Substitutions in a nanobody against a bacterial DUF3368 domain

The target was a bacterial DUF3368 domain-containing protein, and the sequence used may represent only one domain of it.

Target sequence: MIIVSDTGPLAYLVAIDIADCLPQLYGQVFIPPTVLAELRHERSPAAAWASRPPPWLEVAAPRSIPADLSLDPGEREAIALALELGAERLLMDERQGREAAQALGLKVVEHWR

The site took in the target's N-terminus, neighbouring strands, the proline-rich loops flanking one of those strands, and some helical residues. The binder was a nanobody that reached this surface with all three CDRs.

Starting nanobody: QVQLQESGGGLVQAGGSLRLSCAAAGRTDSIRAMGWFRQAPGKEREFVGTMWWSGGSTYYADSVKGRFIISRDNAKNTVYLQMNSLKPEDTAVYYCAARVERIGYIDEFDYWGQGTQVTVSS

A model of the two together, with the target as the first chain:
């Protein structure tokens, strides 16, 4: 199973110290480079973690991004990457991003249990 | 570094099957993904498919999806390309590739094999 995560969901899981559950629950976990950069930002609760990411985290850039997405760069890249990989799930919290992803046929998971 | 050696190429009739192998040697613990590419005469090298190492997930170019299957033998650091329902347009030199860099496009690879010829006759 391939999943892609946006910054918000992954930063949250890191902050509560359960990010290692992701590969066990979903298998293959991807983020785009822009999301890695956002996680590494000094204000991020995940900055220390992201400076030495775990071996199971794959970082890959999408070749192209769908036109006309009025979203943050990380969200745009995460959606594009999920489409390229045929990801079974996209982890994304923000409503506008989730709605755009769903309109493109992606299955979106909020970290809402 | 990583050294890659393809084998199993040859001549096969259209509609037939062929299985390619790629043996990895060297610093194989650094491999993040193994992939297959092909190059027909006078054309650019094109992506065929990838297997990601930690989760074993695969994805394929549309032109081979449903016909080609990537698998691996964990004990031997070997990846396979099972090619089914072969067509004359599948004729090419097939290259194995390994990704060791964490960051890049999903079709970027760092180490390459020598290639093996596959010829599909009509």

All structures and binding effects described here were computed, and none was measured. Residues are numbered sequentially along each chain, without an antibody numbering scheme. Every substitution was in the nanobody, and each variant was built from and compared with the best design so far, called the parent.

S57D+Y59W, if tested, would be expected to come out far behind the parent, the starting design. In the parent's CDR2, S57 lay against target I2 and Q28, and Y59 against target L85. The variant could not be placed reliably on the target. A charge beside I2 or a larger ring beside L85 might have been unfavorable, but the two effects could not be separated.

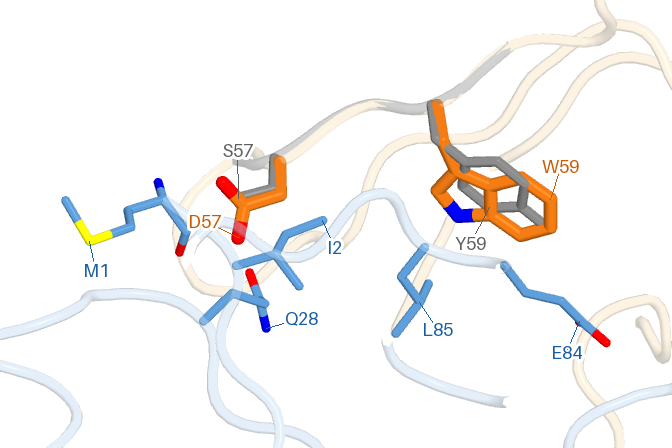
S57D+Y59W laid onto the parent's pose near target M1, I2, Q28, E84 and L85, with old side chains in gray, new ones in orange and target residues in blue. Only one of the repeated predictions is pictured each time, with dashes for its possible hydrogen bonds; the text goes by what most predictions agree on, which may be fewer bonds.

Carrying I106F, the nanobody was predicted to bind about as well as the parent. The CDR3 isoleucine had rested against target E84 and L85. Phenylalanine kept only L85, while binder W52 picked up a contact with target I2. The position seemed to accept either hydrophobic side chain, and the parent was retained.

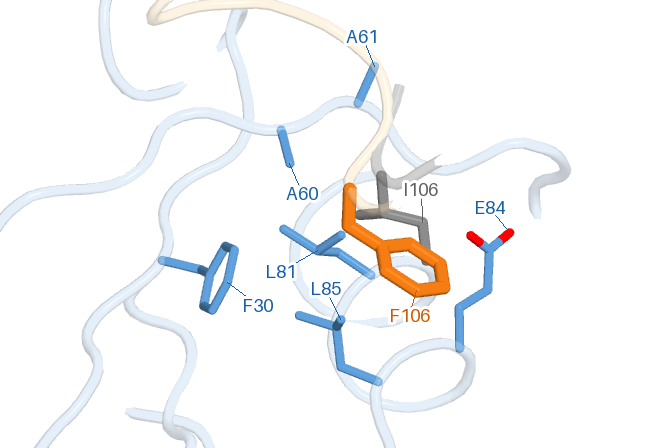
I106F with target F30, A60, A61, L81, E84 and L85.

Following S54N+S57L+Y105F+E108D, predicted binding was far worse than the parent's. In CDR2, S54 had hydrogen-bonded to target Q28, and S57 had lain against target I2 and Q28. In CDR3, Y105 had covered target A61, P62 and R63, while E108 only grazed R63. No dependable pose emerged, so the loss could not be assigned to any one substitution.

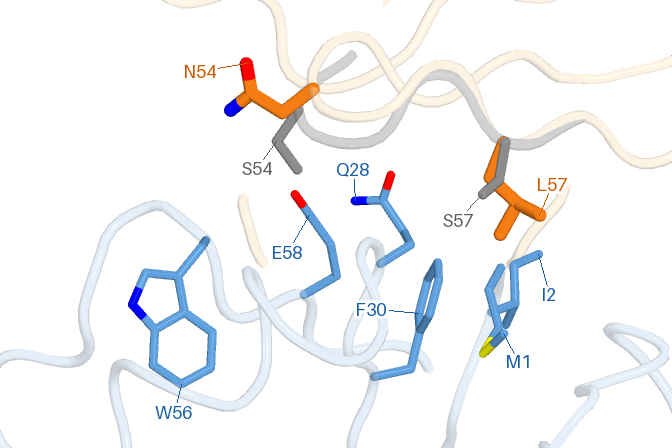
S57L and S54N laid onto the parent's pose near target I2, Q28, F30 and E58.

R32P+G104H was expected to fall far behind the parent. R32, in CDR1, had hydrogen-bonded to the backbone of target P55 and L57 and formed a salt bridge with target E58. Proline, which has neither charge nor a hydrogen-bond donor, only brushed E58. In CDR3, H104 kept the glycine's backbone hydrogen bond with target A61. Elsewhere, binder S54 lost its bond to target Q28, and binder R99 and R102 lost contacts with target V59. Removing the arginine seemed the likelier cause, though the pair did not isolate it.

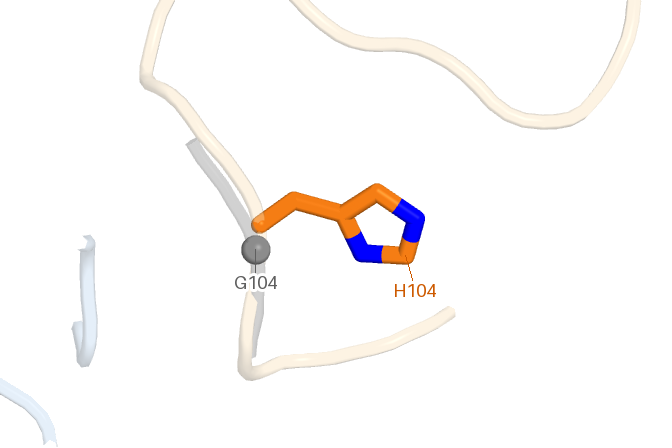
G104H, with no target residue close enough to be drawn.

With R32Y alone, the nanobody was predicted to be a weaker binder than the parent. Tyrosine made only glancing contact with target P55, W56 and E58, and the nanobody adopted a different pose. This suggested that the arginine helped fix the orientation, since its guanidinium group could pair with a carboxylate and donate to backbone carbonyls at once, as a neutral ring could not.

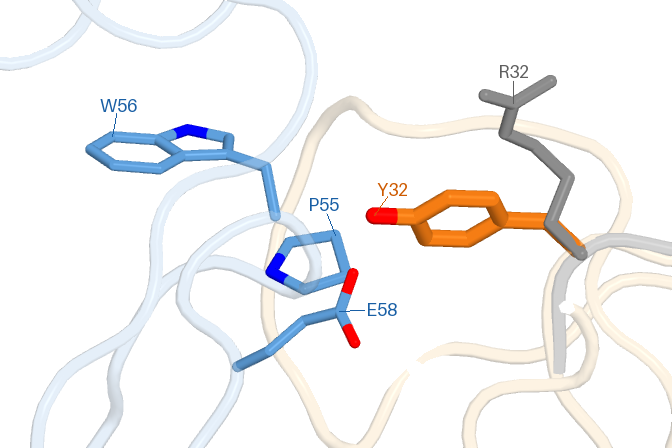
R32Y near target P55, W56 and E58, with the old binder laid onto the new pose.

After A33R, the target was predicted to be bound better than by the parent. Neither the alanine nor the arginine at this CDR1 position made a steady target contact in these models, and binder R99 lost its hydrogen bond to the backbone of target V59. The contacts did not explain the gain. A33R was carried forward into the new parent.

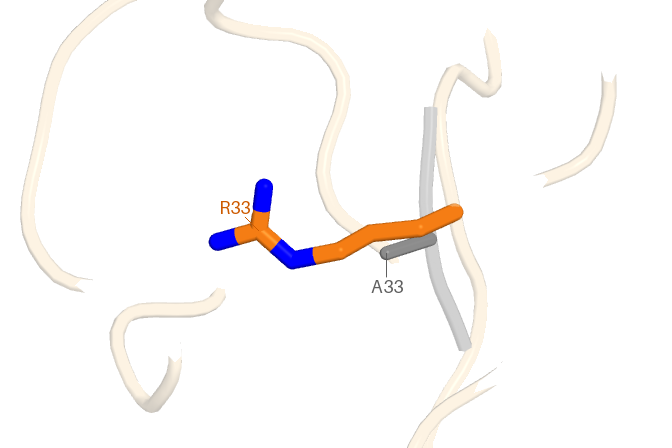
A33R, with no target residue near enough to be shown.

R102Y+D107S would be expected to finish far behind the new parent. In CDR3, R102 had hydrogen-bonded to the backbone of target P53, P54 and L57 while lying against P53 and V59, and D107 had formed a salt bridge with target R63. The variant had no reliable pose. Both charged side chains had been well matched to their partners, and losing either could have been responsible.

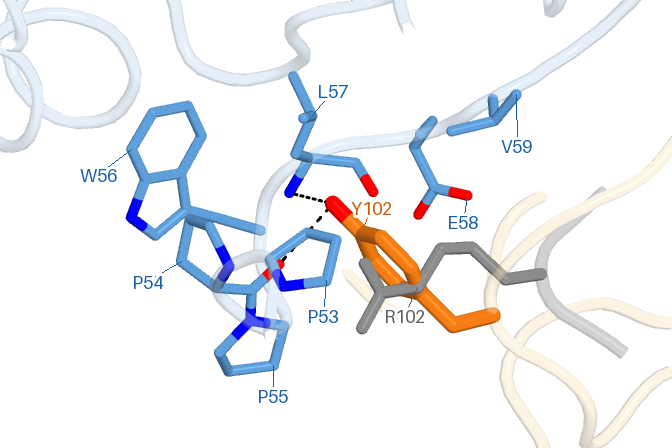
R102Y beside the target stretch from P53 to V59.

Carrying G55S+Y59F, the nanobody was predicted to be a stronger binder than the parent. G55 in CDR2 had only skimmed target Q28 in this parent, whereas serine lay against Q28 and hydrogen-bonded to it, as binder S54 lost its own bond to that residue. Y59 had touched target E84 and L85 and hydrogen-bonded to the E84 backbone; phenylalanine kept just the L85 contact. Binder I106 gained a contact with target A60. A small polar group plausibly suited the glutamine, and the tyrosine hydroxyl appeared dispensable, but neither change was tested alone. Both were carried forward.

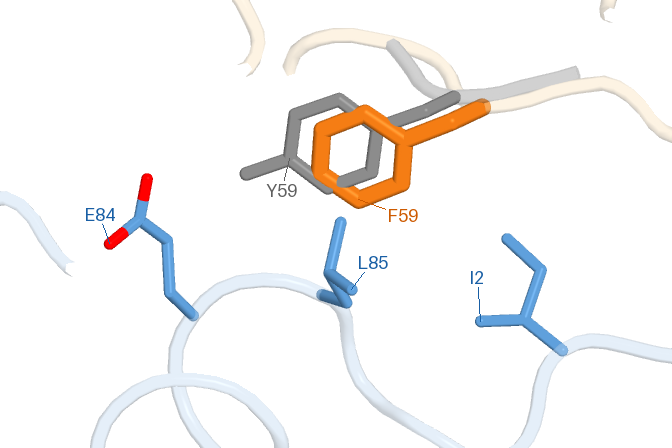
Y59F with target I2, E84 and L85.

Following Y105P, modelled binding was far poorer than the parent's. The tyrosine had lain across target A61, P62 and R63, and with proline no trustworthy pose was found. Proline both removed the aromatic ring and restricted the CDR3 backbone next to binder G104, and either could have unsettled the loop.

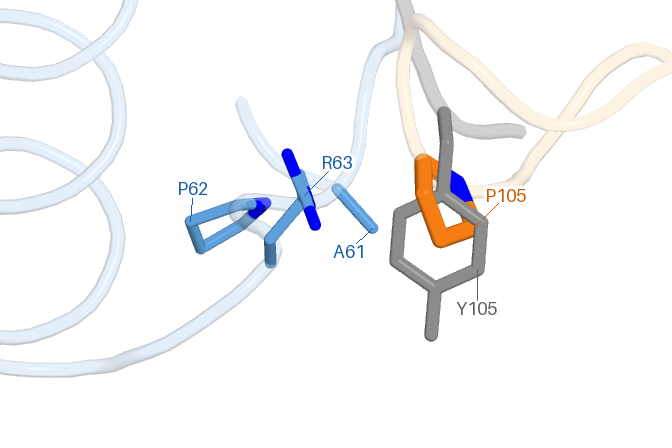
Y105P with target A61, P62 and R63.

R32P+S55K was expected to trail the parent by a wide margin. P32 made no steady contact, giving up the arginine's bonds to target P55, L57 and E58. K55 merely brushed target P23, G27 and Q28, without the serine's hydrogen bond. Binder R102 also lost its close contact with target P53 and V59, and binder I106 with target A60. The result fitted the earlier losses at position 32, so the lysine's own share was uncertain.

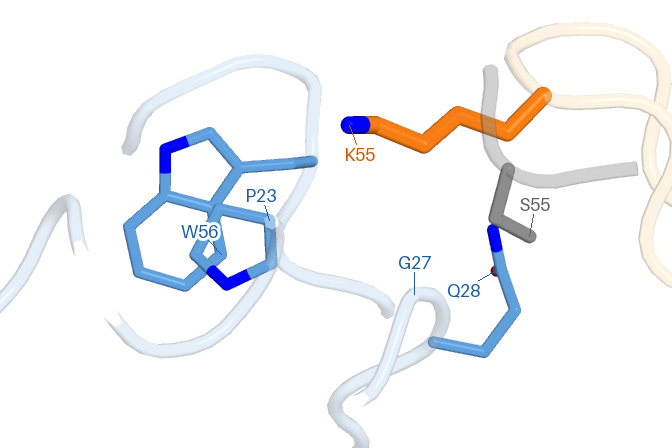
S55K with target P23, G27, Q28 and W56.

With S55A+S57L+Y105H+D107E, the nanobody was predicted to be a much weaker binder than the parent. S55 had hydrogen-bonded to target Q28, S57 had lightly touched target M1 and Q28, Y105 had covered target A61 to R63, and D107 had paired with target R63. No convincing pose remained. Glutamate preserved the charge at 107, but with a hydroxyl removed, a serine enlarged and a ring made more polar, its effect could not be read separately.

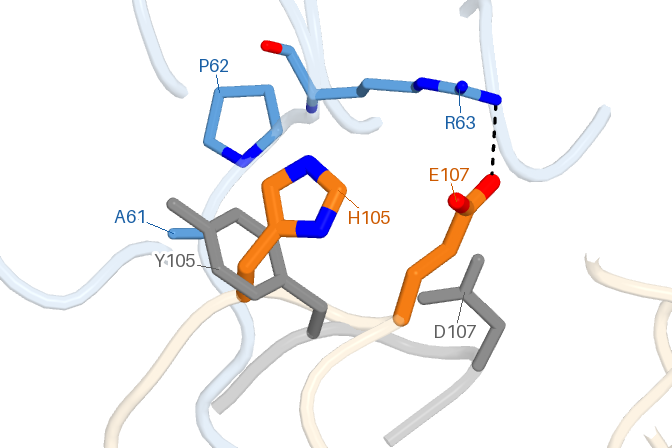
Y105H and D107E with target A61, P62 and R63.

After Y105L, the target was predicted to be bound far less well than by the parent. Leucine still reached target A61 and R63 but missed P62. Hydrophobicity alone therefore seemed insufficient. Aromatic rings often stack well against proline, and a branched side chain may have been unable to cover this flat stretch.

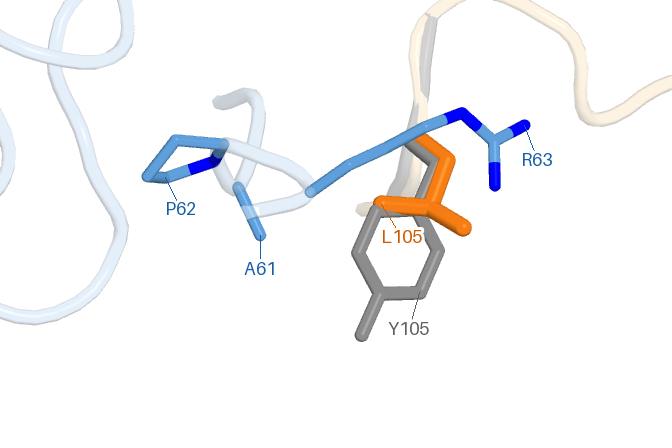
Y105L beside target A61, P62 and R63.

R32W+W52K+R102S+Y105W, if tested, would be expected to land far behind the parent. It removed both arginines that bonded to the target backbone between P53 and L57. It also put a charge in place of CDR2's W52, which had lain over target Q28, F30 and E58, and enlarged the ring facing target A61 to R63. The variant could not be positioned with confidence, and too much had changed to single out a cause.

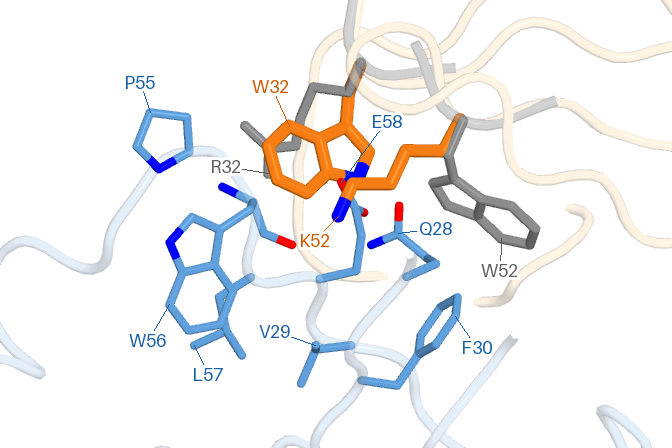
W52K and R32W laid onto the parent's pose near target Q28, F30, P55, L57 and E58.

Carrying Y105E, the nanobody was predicted to bind far more weakly than the parent. The tyrosine's contacts with target A61, P62 and R63 gave way to an unresolved pose. Although glutamate could in principle pair with R63, binder D107 already did so in the parent, and a carboxylate was probably a poor cover for alanine and proline.

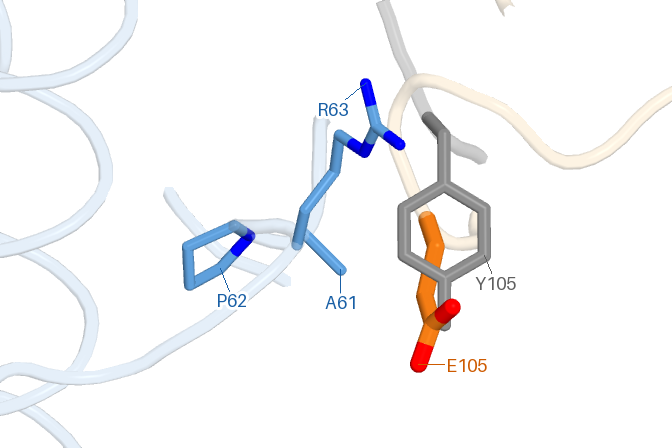
Y105E with target A61, P62 and R63.

Following W53L+S54I+I103V+Y105F, predicted binding was better than the parent's. In CDR2, neither residue at 53 touched the target steadily. S54 had only grazed target Q28 and W56, whereas isoleucine settled against target P55 and W56, and binder S57 gained a hydrogen bond to the backbone of target M1. In CDR3, V103 kept the contact with target V59, and F105 kept those with target A61, P62 and R63. The added nonpolar contact at 54 was a plausible source of the gain, though it was not isolated. The ring at 105 appeared not to need its hydroxyl. All four substitutions were carried forward.

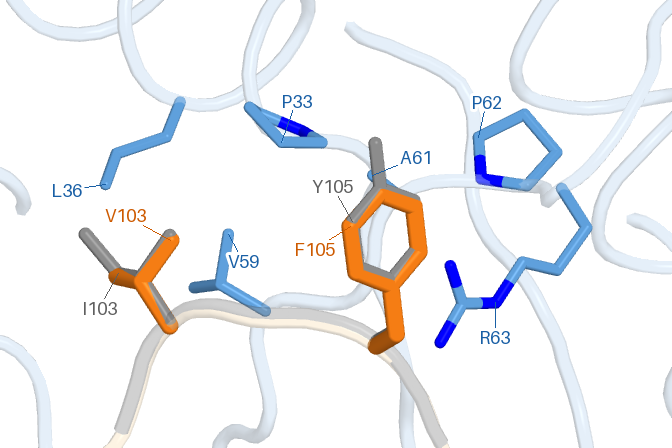
Y105F and I103V with target P33, V59, A61, P62 and R63.

R32Q+S57H+T58L+R102Y was expected to come out far behind this parent. R32 and R102 had bonded to the target backbone between P53 and L57, with R32 also pairing with target E58. In CDR2, S57 had hydrogen-bonded to the backbone of target M1 and Q28, and T58 had just reached target I2. No reliable pose was obtained. Glutamine and tyrosine can donate hydrogen bonds but lack arginine's charge, which may have mattered, as may the added bulk in CDR2.

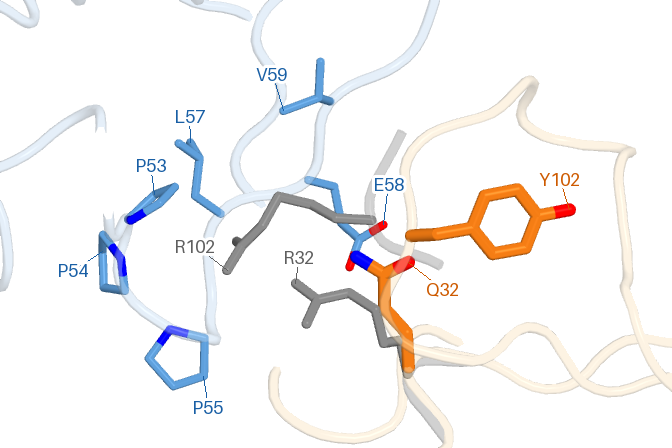
R102Y and R32Q laid onto the parent's pose near target P53, P54, P55, L57, E58 and V59.

With I54L+S55Q+R102T+D107N, the nanobody was predicted to be a far weaker binder than the parent. I54 had rested on target P55 and W56, S55 had bonded to target Q28, R102 had engaged the target between P53 and V59, and D107 had paired with target R63. The variant had no well-defined pose. Threonine was probably too short to replace the arginine, and asparagine could not form a salt bridge, but the individual costs remained unknown.

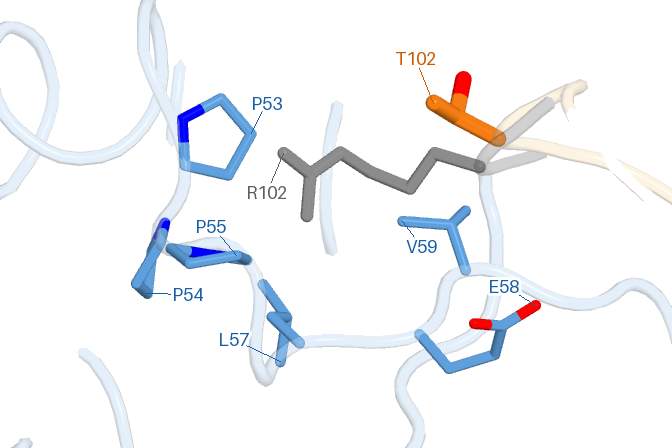
R102T with target P53, P54, P55, L57, E58 and V59.

After F105K, the target was predicted to be bound far worse than by the parent. Lysine barely reached target A61 and lost P62 and R63. Binder R33, which in this parent formed a salt bridge with target E58, lost it, while binder I54 and S57 lost contacts with target W56 and M1. The missing ring, perhaps along with repulsion from R63, seemed to loosen the interface well beyond CDR3.

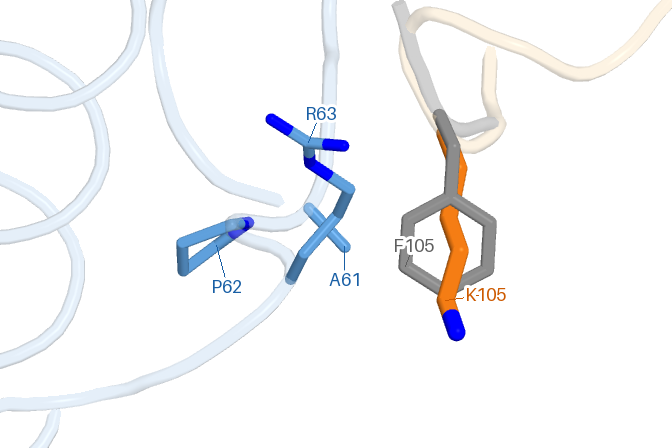
F105K with target A61, P62 and R63.

The best design overall carried A33R+W53L+S54I+G55S+Y59F+I103V+Y105F. It was predicted to bind far better than the starting nanobody, with a confidently modelled interface.

Final nanobody: QVQLQESGGGLVQAGGSLRLSCAAAGRTDSIRRMGWFRQAPGKEREFVGTMWLISGSTFYADSVKGRFIISRDNAKNTVYLQMNSLKPEDTAVYYCAARVERVGFIDEFDYWGQGTQVTVSS

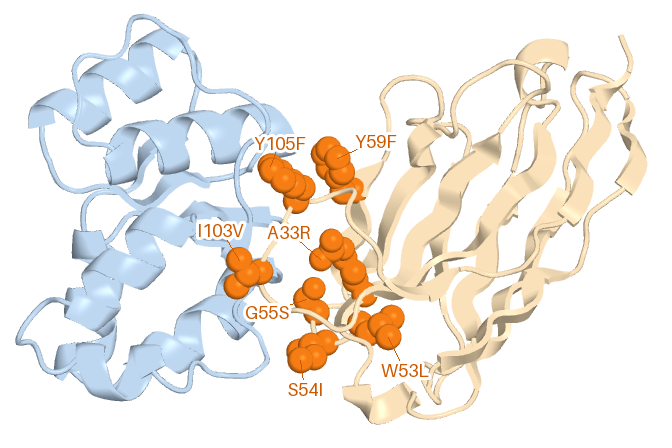
The final complex, with the target in pale blue, the binder in pale orange and side chains differing from the start as orange spheres.

The predictions favored a binder that recognized the target's exposed backbone from P53 to A61. Binder R32 and R102 supplied hydrogen bonds there, with G104 bonding backbone to backbone with target V59 and A61. Target E58 was met by binder R32 and R33, and target R63 by binder D107. Every variant replacing R32, R102 or D107 was predicted to be worse, although only R32 was changed alone.

The favored nonpolar contacts were a phenylalanine or tyrosine ring at binder 105 over target A61 to R63, tryptophan at 52 over target F30, isoleucine at 54 against target P55 and W56, valine or isoleucine at 103 against target V59, and hydrophobic residues at 59 and 106 beside target L85. Near target M1 and Q28, the models favored small hydrogen-bonding serines at binder 55 and 57. They argued most clearly against proline, leucine or a charge at 105 and against losing the arginine at 32. Larger side chains at 57 also looked unfavorable, though these were seen only alongside other substitutions.